# Nanobody substitutions at the HypA interface

The target was the hydrogenase maturation factor HypA.

Target sequence: MHEVDMTRCLLQALEDWRTQHPMQPRVGTVHLLVGAFTCVEPSQLRLSFAAAVEDTWLAGARLSIVSVPLVGECRVCGNSYRPDPACGYASPCCGHPLETILSGRELKIQRIDYSQPQTCGPPVQSNPCR

Starting nanobody, numbered sequentially along the chain: EVQLVESGGGVVQPGGSLRLSCAASGFTLSSYDSYWYRQAAGIERELIASISSGGSTNYVDSVKGRFTISRDNSENTMYLQMNSLRAEDTGLYYCASDVRYSSRLGIVVMYWGQGTLVTVSS

The predicted pose of the binder on its target:
């Protein structure tokens, strides 16, 4: 199942990202770019992710998913185009088959919205922490 | 720690030039795709230039022929040379880079600098 496998991959990537943040980040929104050619269903991915994070350090985290269209480049004329399966994915300007994919295979965390706990003041003085 | 730090922004007259720098630490810049974005007041951040790990460059039409992205691998630094600046180029300029944590799975995380301000005014 693509969505369950992708959820596992996202959790691993977020865990790796976490190791570079010494202040224990609290993740709100993960902004994800997903290529149309990955055949991922966004609603299924959101459901799988929400279930997977519930009892983890990512509790409450949400996915914001943007689909990136399939775009090809014709190697004969150099023009980019949106491949159409009804036309065999061929270049509309010259009829050449799709050989170069410029976009549509992405799986990228573009941005992570997070917060960090506030650090209390110096230890030798009696100051209230916020 | 992965960090990107922009510098080189400032105030310049129309027709002038600036060179922005993006110094990377905690990863090898040439191993990943990198980007320059800009954000004018009240407008969403826009991609303006990119350089792939293999060195291929791409630009949006509004900056083609005026801006040049480049990378110095020995200094782990990316640059944006901006020539023939216009008032509409005013904004906050960000560098960004894709960084892979889980190489076998193909997932990347995009890291961002904090931005450097460019003001083009008479």

All structures and outcomes here were predicted rather than measured, and real binding may differ.

## 1. Asp98Asn

The Asp98Asn mutant was expected to bind far less avidly than the starting design, which remained the incumbent, or best design so far. Asp98, in the binder's CDR3 loop, had rested against target Lys108 and formed a salt bridge with it. The mutant could not be placed reliably on HypA. Asparagine is similar in size but neutral, so the lost charge was the likely cause.

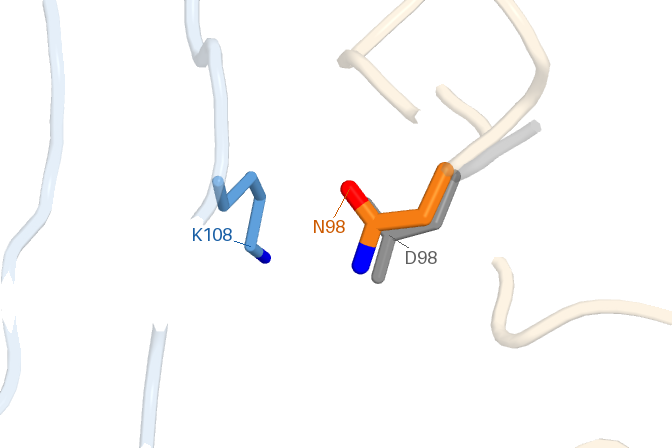
Asp98Asn overlaid on the incumbent's pose near target Lys108, with the old side chain gray, the new one orange and the target blue. Only one of the repeated predictions is pictured each time, with dashes for its possible hydrogen bonds; the description keeps to bonds found in a majority of the models.

## 2. Ile107Asp

For the Ile107Asp variant, predicted binding deteriorated sharply. Ile107, also in CDR3, had nestled among target Cys9, Leu10, Leu107 and Ile109. No dependable complex emerged with aspartate, plausibly because burying a carboxylate in this nonpolar patch would strip away its water without supplying a partner.

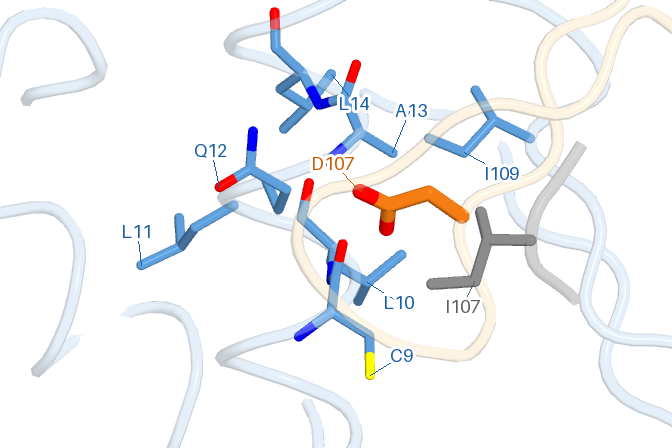
Ile107Asp on the incumbent's pose, with target Cys9 through Leu14 and Ile109.

## 3. Asp98Glu

Modelled with the target, Asp98Glu was seemingly a weaker binder than the incumbent. Its placement was uncertain, leaving the fate of the salt bridge to target Lys108 unknown. Glutamate retains the charge but adds a methylene. The setback was milder than with asparagine, suggesting that charge helped but reach also mattered.

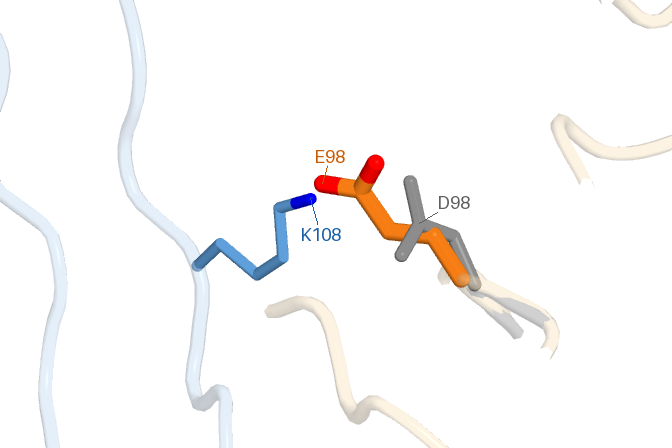
Asp98Glu on the incumbent's pose, beside target Lys108.

## 4. Asp98Tyr

The Asp98Tyr form was predicted to grip the target much less tightly. An uncharged aromatic ring replaced the acid that had paired with target Lys108, and no convincing binding arrangement resulted. Bulk may have compounded the loss of charge.

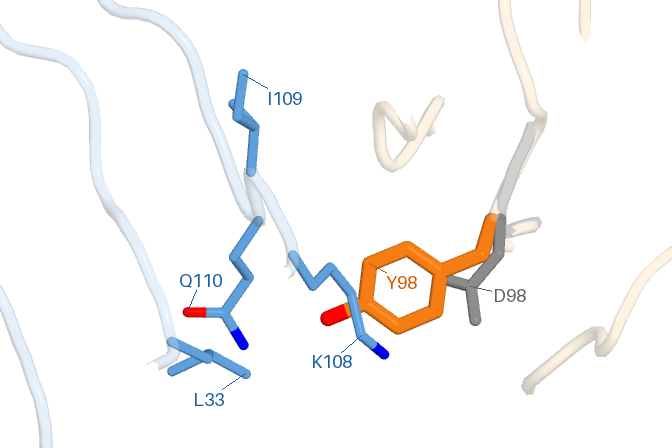
Asp98Tyr on the incumbent's pose, with target Leu33, Lys108, Ile109 and Gln110.

## 5. Val109Ala

The Val109Ala mutant was expected to bind far less avidly than the incumbent. In CDR3, Val109 had leaned against target Ile109, whereas the alanine version had no well-defined position on HypA. Trimming valine's branches probably removed useful hydrophobic contact, and may also have made an extended backbone less favorable.

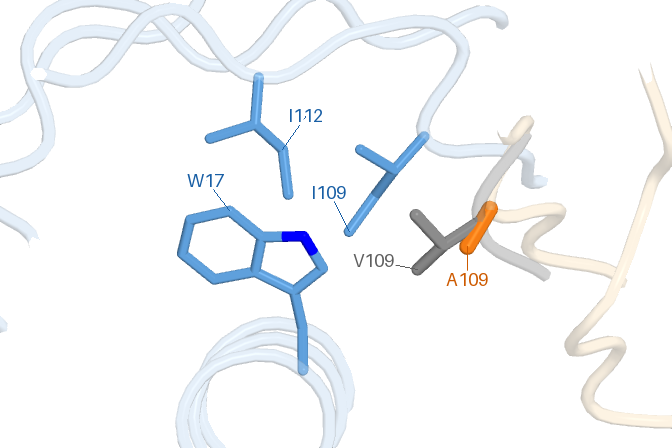
Val109Ala on the incumbent's pose, with target Trp17, Ile109 and Ile112.

## 6. Val108Trp

For Val108Trp, computed binding fell steeply. Binder Val108 had touched target Lys108 while its backbone hydrogen-bonded to that of target Ile109, fastening CDR3 to a HypA strand. The mutant's contacts could not be trusted, but the large indole may have prevented such close backbone pairing.

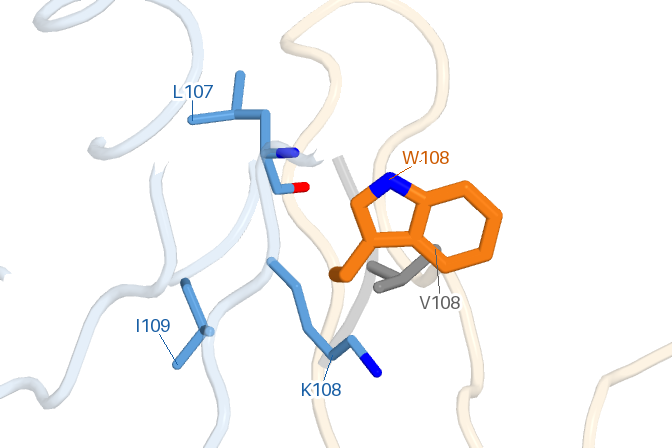
Val108Trp on the incumbent's pose, with target Leu107, Lys108 and Ile109.

## 7. Tyr101Met

In the modelled complex, Tyr101Met seemed to bind about as well as the incumbent and was not adopted. Tyr101 in CDR3 had lain against Asp16 on a target helix. Flexible methionine preserved that contact and also reached target Ala13, without evident benefit. The aromatic ring appeared dispensable.

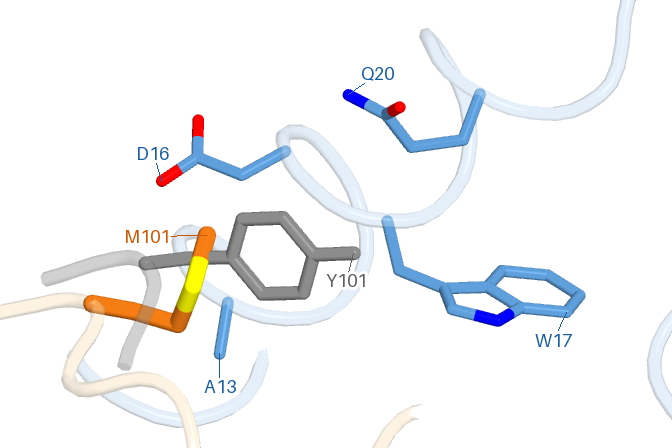
Tyr101Met with target Ala13, Asp16, Trp17 and Gln20.

## 8. Asp98Trp

The Asp98Trp form had a much looser predicted grip than the incumbent. Tryptophan could not reproduce aspartate's salt bridge to target Lys108, and the binding geometry was left unresolved. As with tyrosine, a broad ring was apparently no substitute for a compact acid.

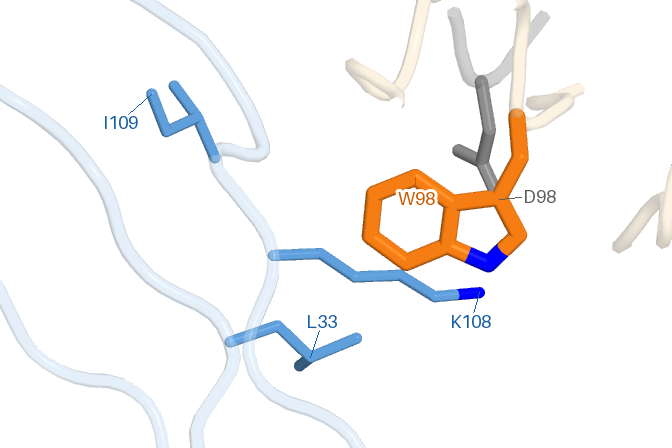
Asp98Trp with target Leu33, Lys108 and Ile109.

## 9. Val109Ile+Met110Leu

The Val109Ile+Met110Leu mutant was expected to bind much less avidly than the incumbent. Binder Val109 had contacted target Ile109. Its CDR3 neighbor Met110 had lain along target Lys108 and Gln110, making a backbone hydrogen bond with target Ile109. The mutant yielded no reliable complex despite staying hydrophobic, which suggested sensitivity to shape, although neither substitution could be blamed individually.

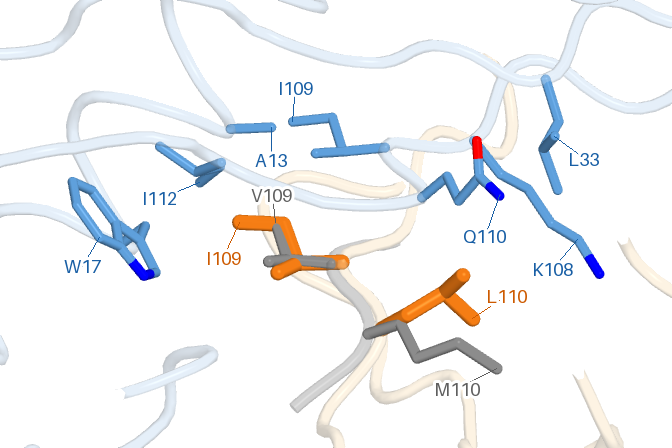
Val109Ile+Met110Leu with target residues including Trp17, Lys108, Ile109 and Gln110.

## 10. Met110Glu

For Met110Glu, predicted binding deteriorated greatly. An acid near target Lys108 might look attractive, but no credible bound arrangement was found. That lysine already had binder Asp98 as a partner, and glutamate probably replaced methionine's packing against target Lys108 and Gln110 poorly.

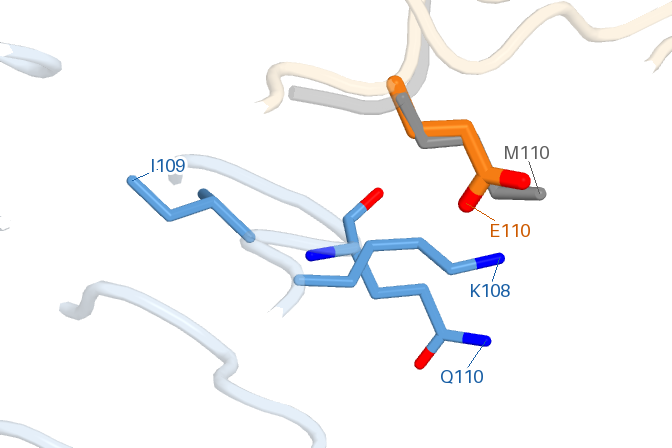
Met110Glu on the incumbent's pose, with target Lys108, Ile109 and Gln110.

## 11. Met110Asn

Modelled with HypA, Met110Asn was seemingly a far weaker binder, so the starting design remained the incumbent. Nothing dependable replaced methionine's contacts with target Lys108 and Gln110. Since neutral asparagine also fared badly, glutamate's charge was unlikely to be the whole explanation: the position appeared to prefer a long, nonpolar side chain.

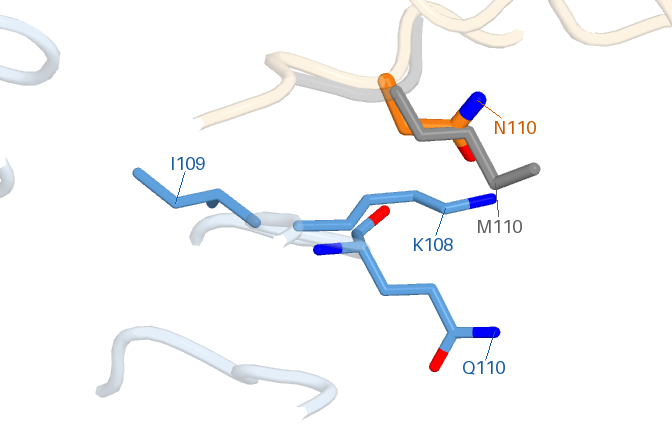
Met110Asn on the incumbent's pose, with target Lys108, Ile109 and Gln110.

## 12. Tyr101Leu

The Tyr101Leu form was predicted to grip the target more tightly and became the incumbent. Leucine kept the contact with target Asp16 and added Gln20, a helical turn away. Elsewhere, binder Ile107 gained contact with target Lys108, while binder Leu105 lost its contact with target Cys9. Compact, branched leucine may have fitted the helix better than tyrosine or methionine, though the neighboring adjustments could also have contributed.

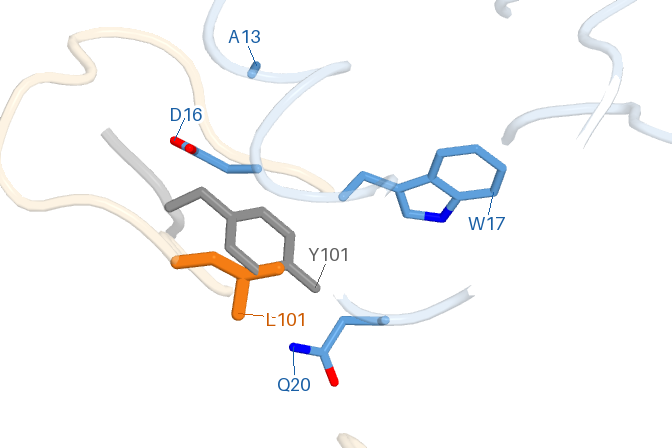
Tyr101Leu with target Ala13, Asp16, Trp17 and Gln20.

## 13. Val108Pro

The Val108Pro mutant was expected to bind more avidly than the incumbent, and the substitution was carried forward with Tyr101Leu. In the Leu101 background, binder Val108 had made only its backbone hydrogen bond with target Ile109. Proline retained that bond and also pressed against target Lys108. Proline lacks an amide hydrogen, but its carbonyl can still accept a hydrogen bond. Its small ring may have steadied the loop without tryptophan's bulk.

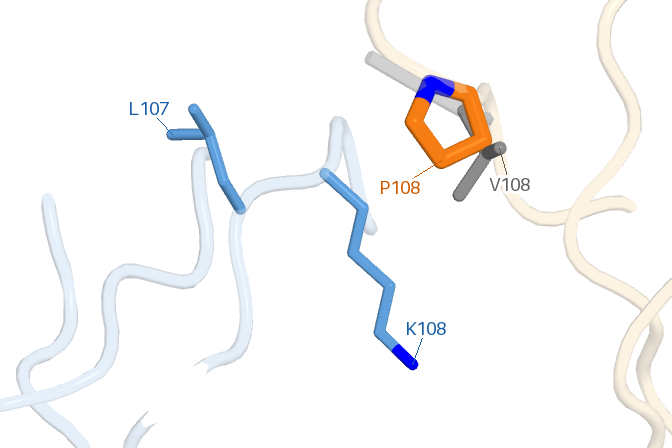
Val108Pro with target Leu107 and Lys108.

## 14. Leu105Asn+Gly106Ile

For Leu105Asn+Gly106Ile, predicted binding improved, making this mutant the incumbent. Neither CDR3 position had engaged HypA consistently in the previous incumbent. Now Asn105 touched and hydrogen-bonded to target Asp16, and Ile106 met target Cys9. Binder Arg104 also gained contact with target Gln12 and a salt bridge to target Asp16. Matching both the polar and nonpolar parts of the helix plausibly helped, but each substitution's share could not be separated.

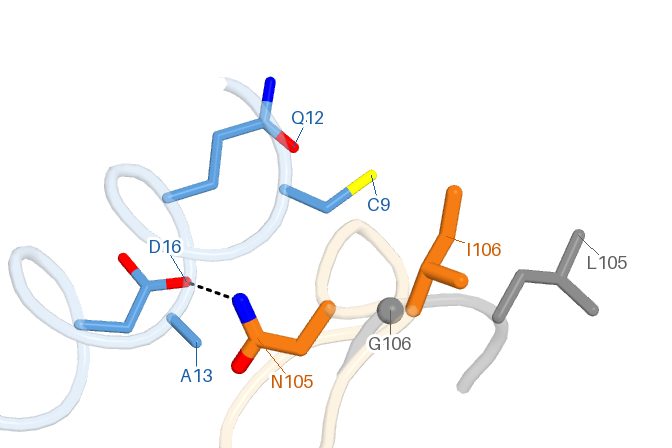
Leu105Asn+Gly106Ile with target Cys9, Gln12, Ala13 and Asp16, the earlier binder overlaid on the mutant's pose.

## 15. Met110Glu

Modelled in this updated background, Met110Glu again seemed a far weaker binder and was discarded. Binder Met110 had still contacted target Lys108 and Gln110 and paired with the backbone of target Ile109. With glutamate, the binder's placement became uncertain, so the gains elsewhere in CDR3 apparently could not compensate.

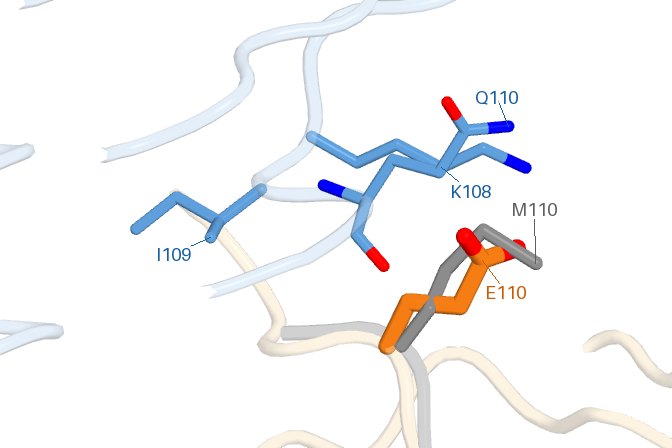
Met110Glu on the incumbent's pose, beside target Lys108, Ile109 and Gln110.

## The best design and what HypA favored

The best design was mutant 14, carrying Tyr101Leu+Leu105Asn+Gly106Ile+Val108Pro. It was predicted to bind far better than the start, with a confidently modelled interface.

Final sequence: EVQLVESGGGVVQPGGSLRLSCAASGFTLSSYDSYWYRQAAGIERELIASISSGGSTNYVDSVKGRFTISRDNSENTMYLQMNSLRAEDTGLYYCASDVRLSSRNIIPVMYWGQGTLVTVSS

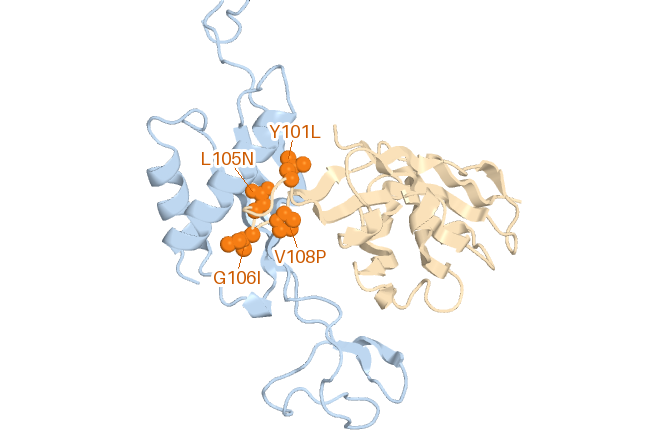
The whole final complex, with HypA pale blue, the binder pale orange and side chains that differ from the start as orange spheres.

The predictions favored a CDR3 that paired with a target strand while covering the adjacent helix. Along the strand, the backbones of binder positions 108 and 110 bonded to target Ile109. The preferred binder side chains there were a short acid at 98 for target Lys108, hydrophobic isoleucine at 107, proline at 108, valine at 109 and long, nonpolar methionine at 110.

Facing the helix, the predictions favored leucine at binder position 101, and a hydrogen-bonding asparagine at 105 together with a hydrophobic isoleucine at 106. Target Asp16 became a polar hub, engaged by binder Ser102, Arg104 and Asn105.

Outside CDR3, binder Tyr35 and Trp112 hydrogen-bonded to target Lys108 and the Gln110 backbone, respectively. Binder Asn58, Asp61 and Lys64 also met HypA in the final model, but none of these positions was varied.

The predictions argued against neutralizing or lengthening binder Asp98, putting an acid at 107, placing a bulky aromatic at 108, shrinking 109 or making 110 polar. Even the conservative Val109Ile+Met110Leu pair was strongly disfavored, suggesting that this stretch needed a matching shape as well as hydrophobicity.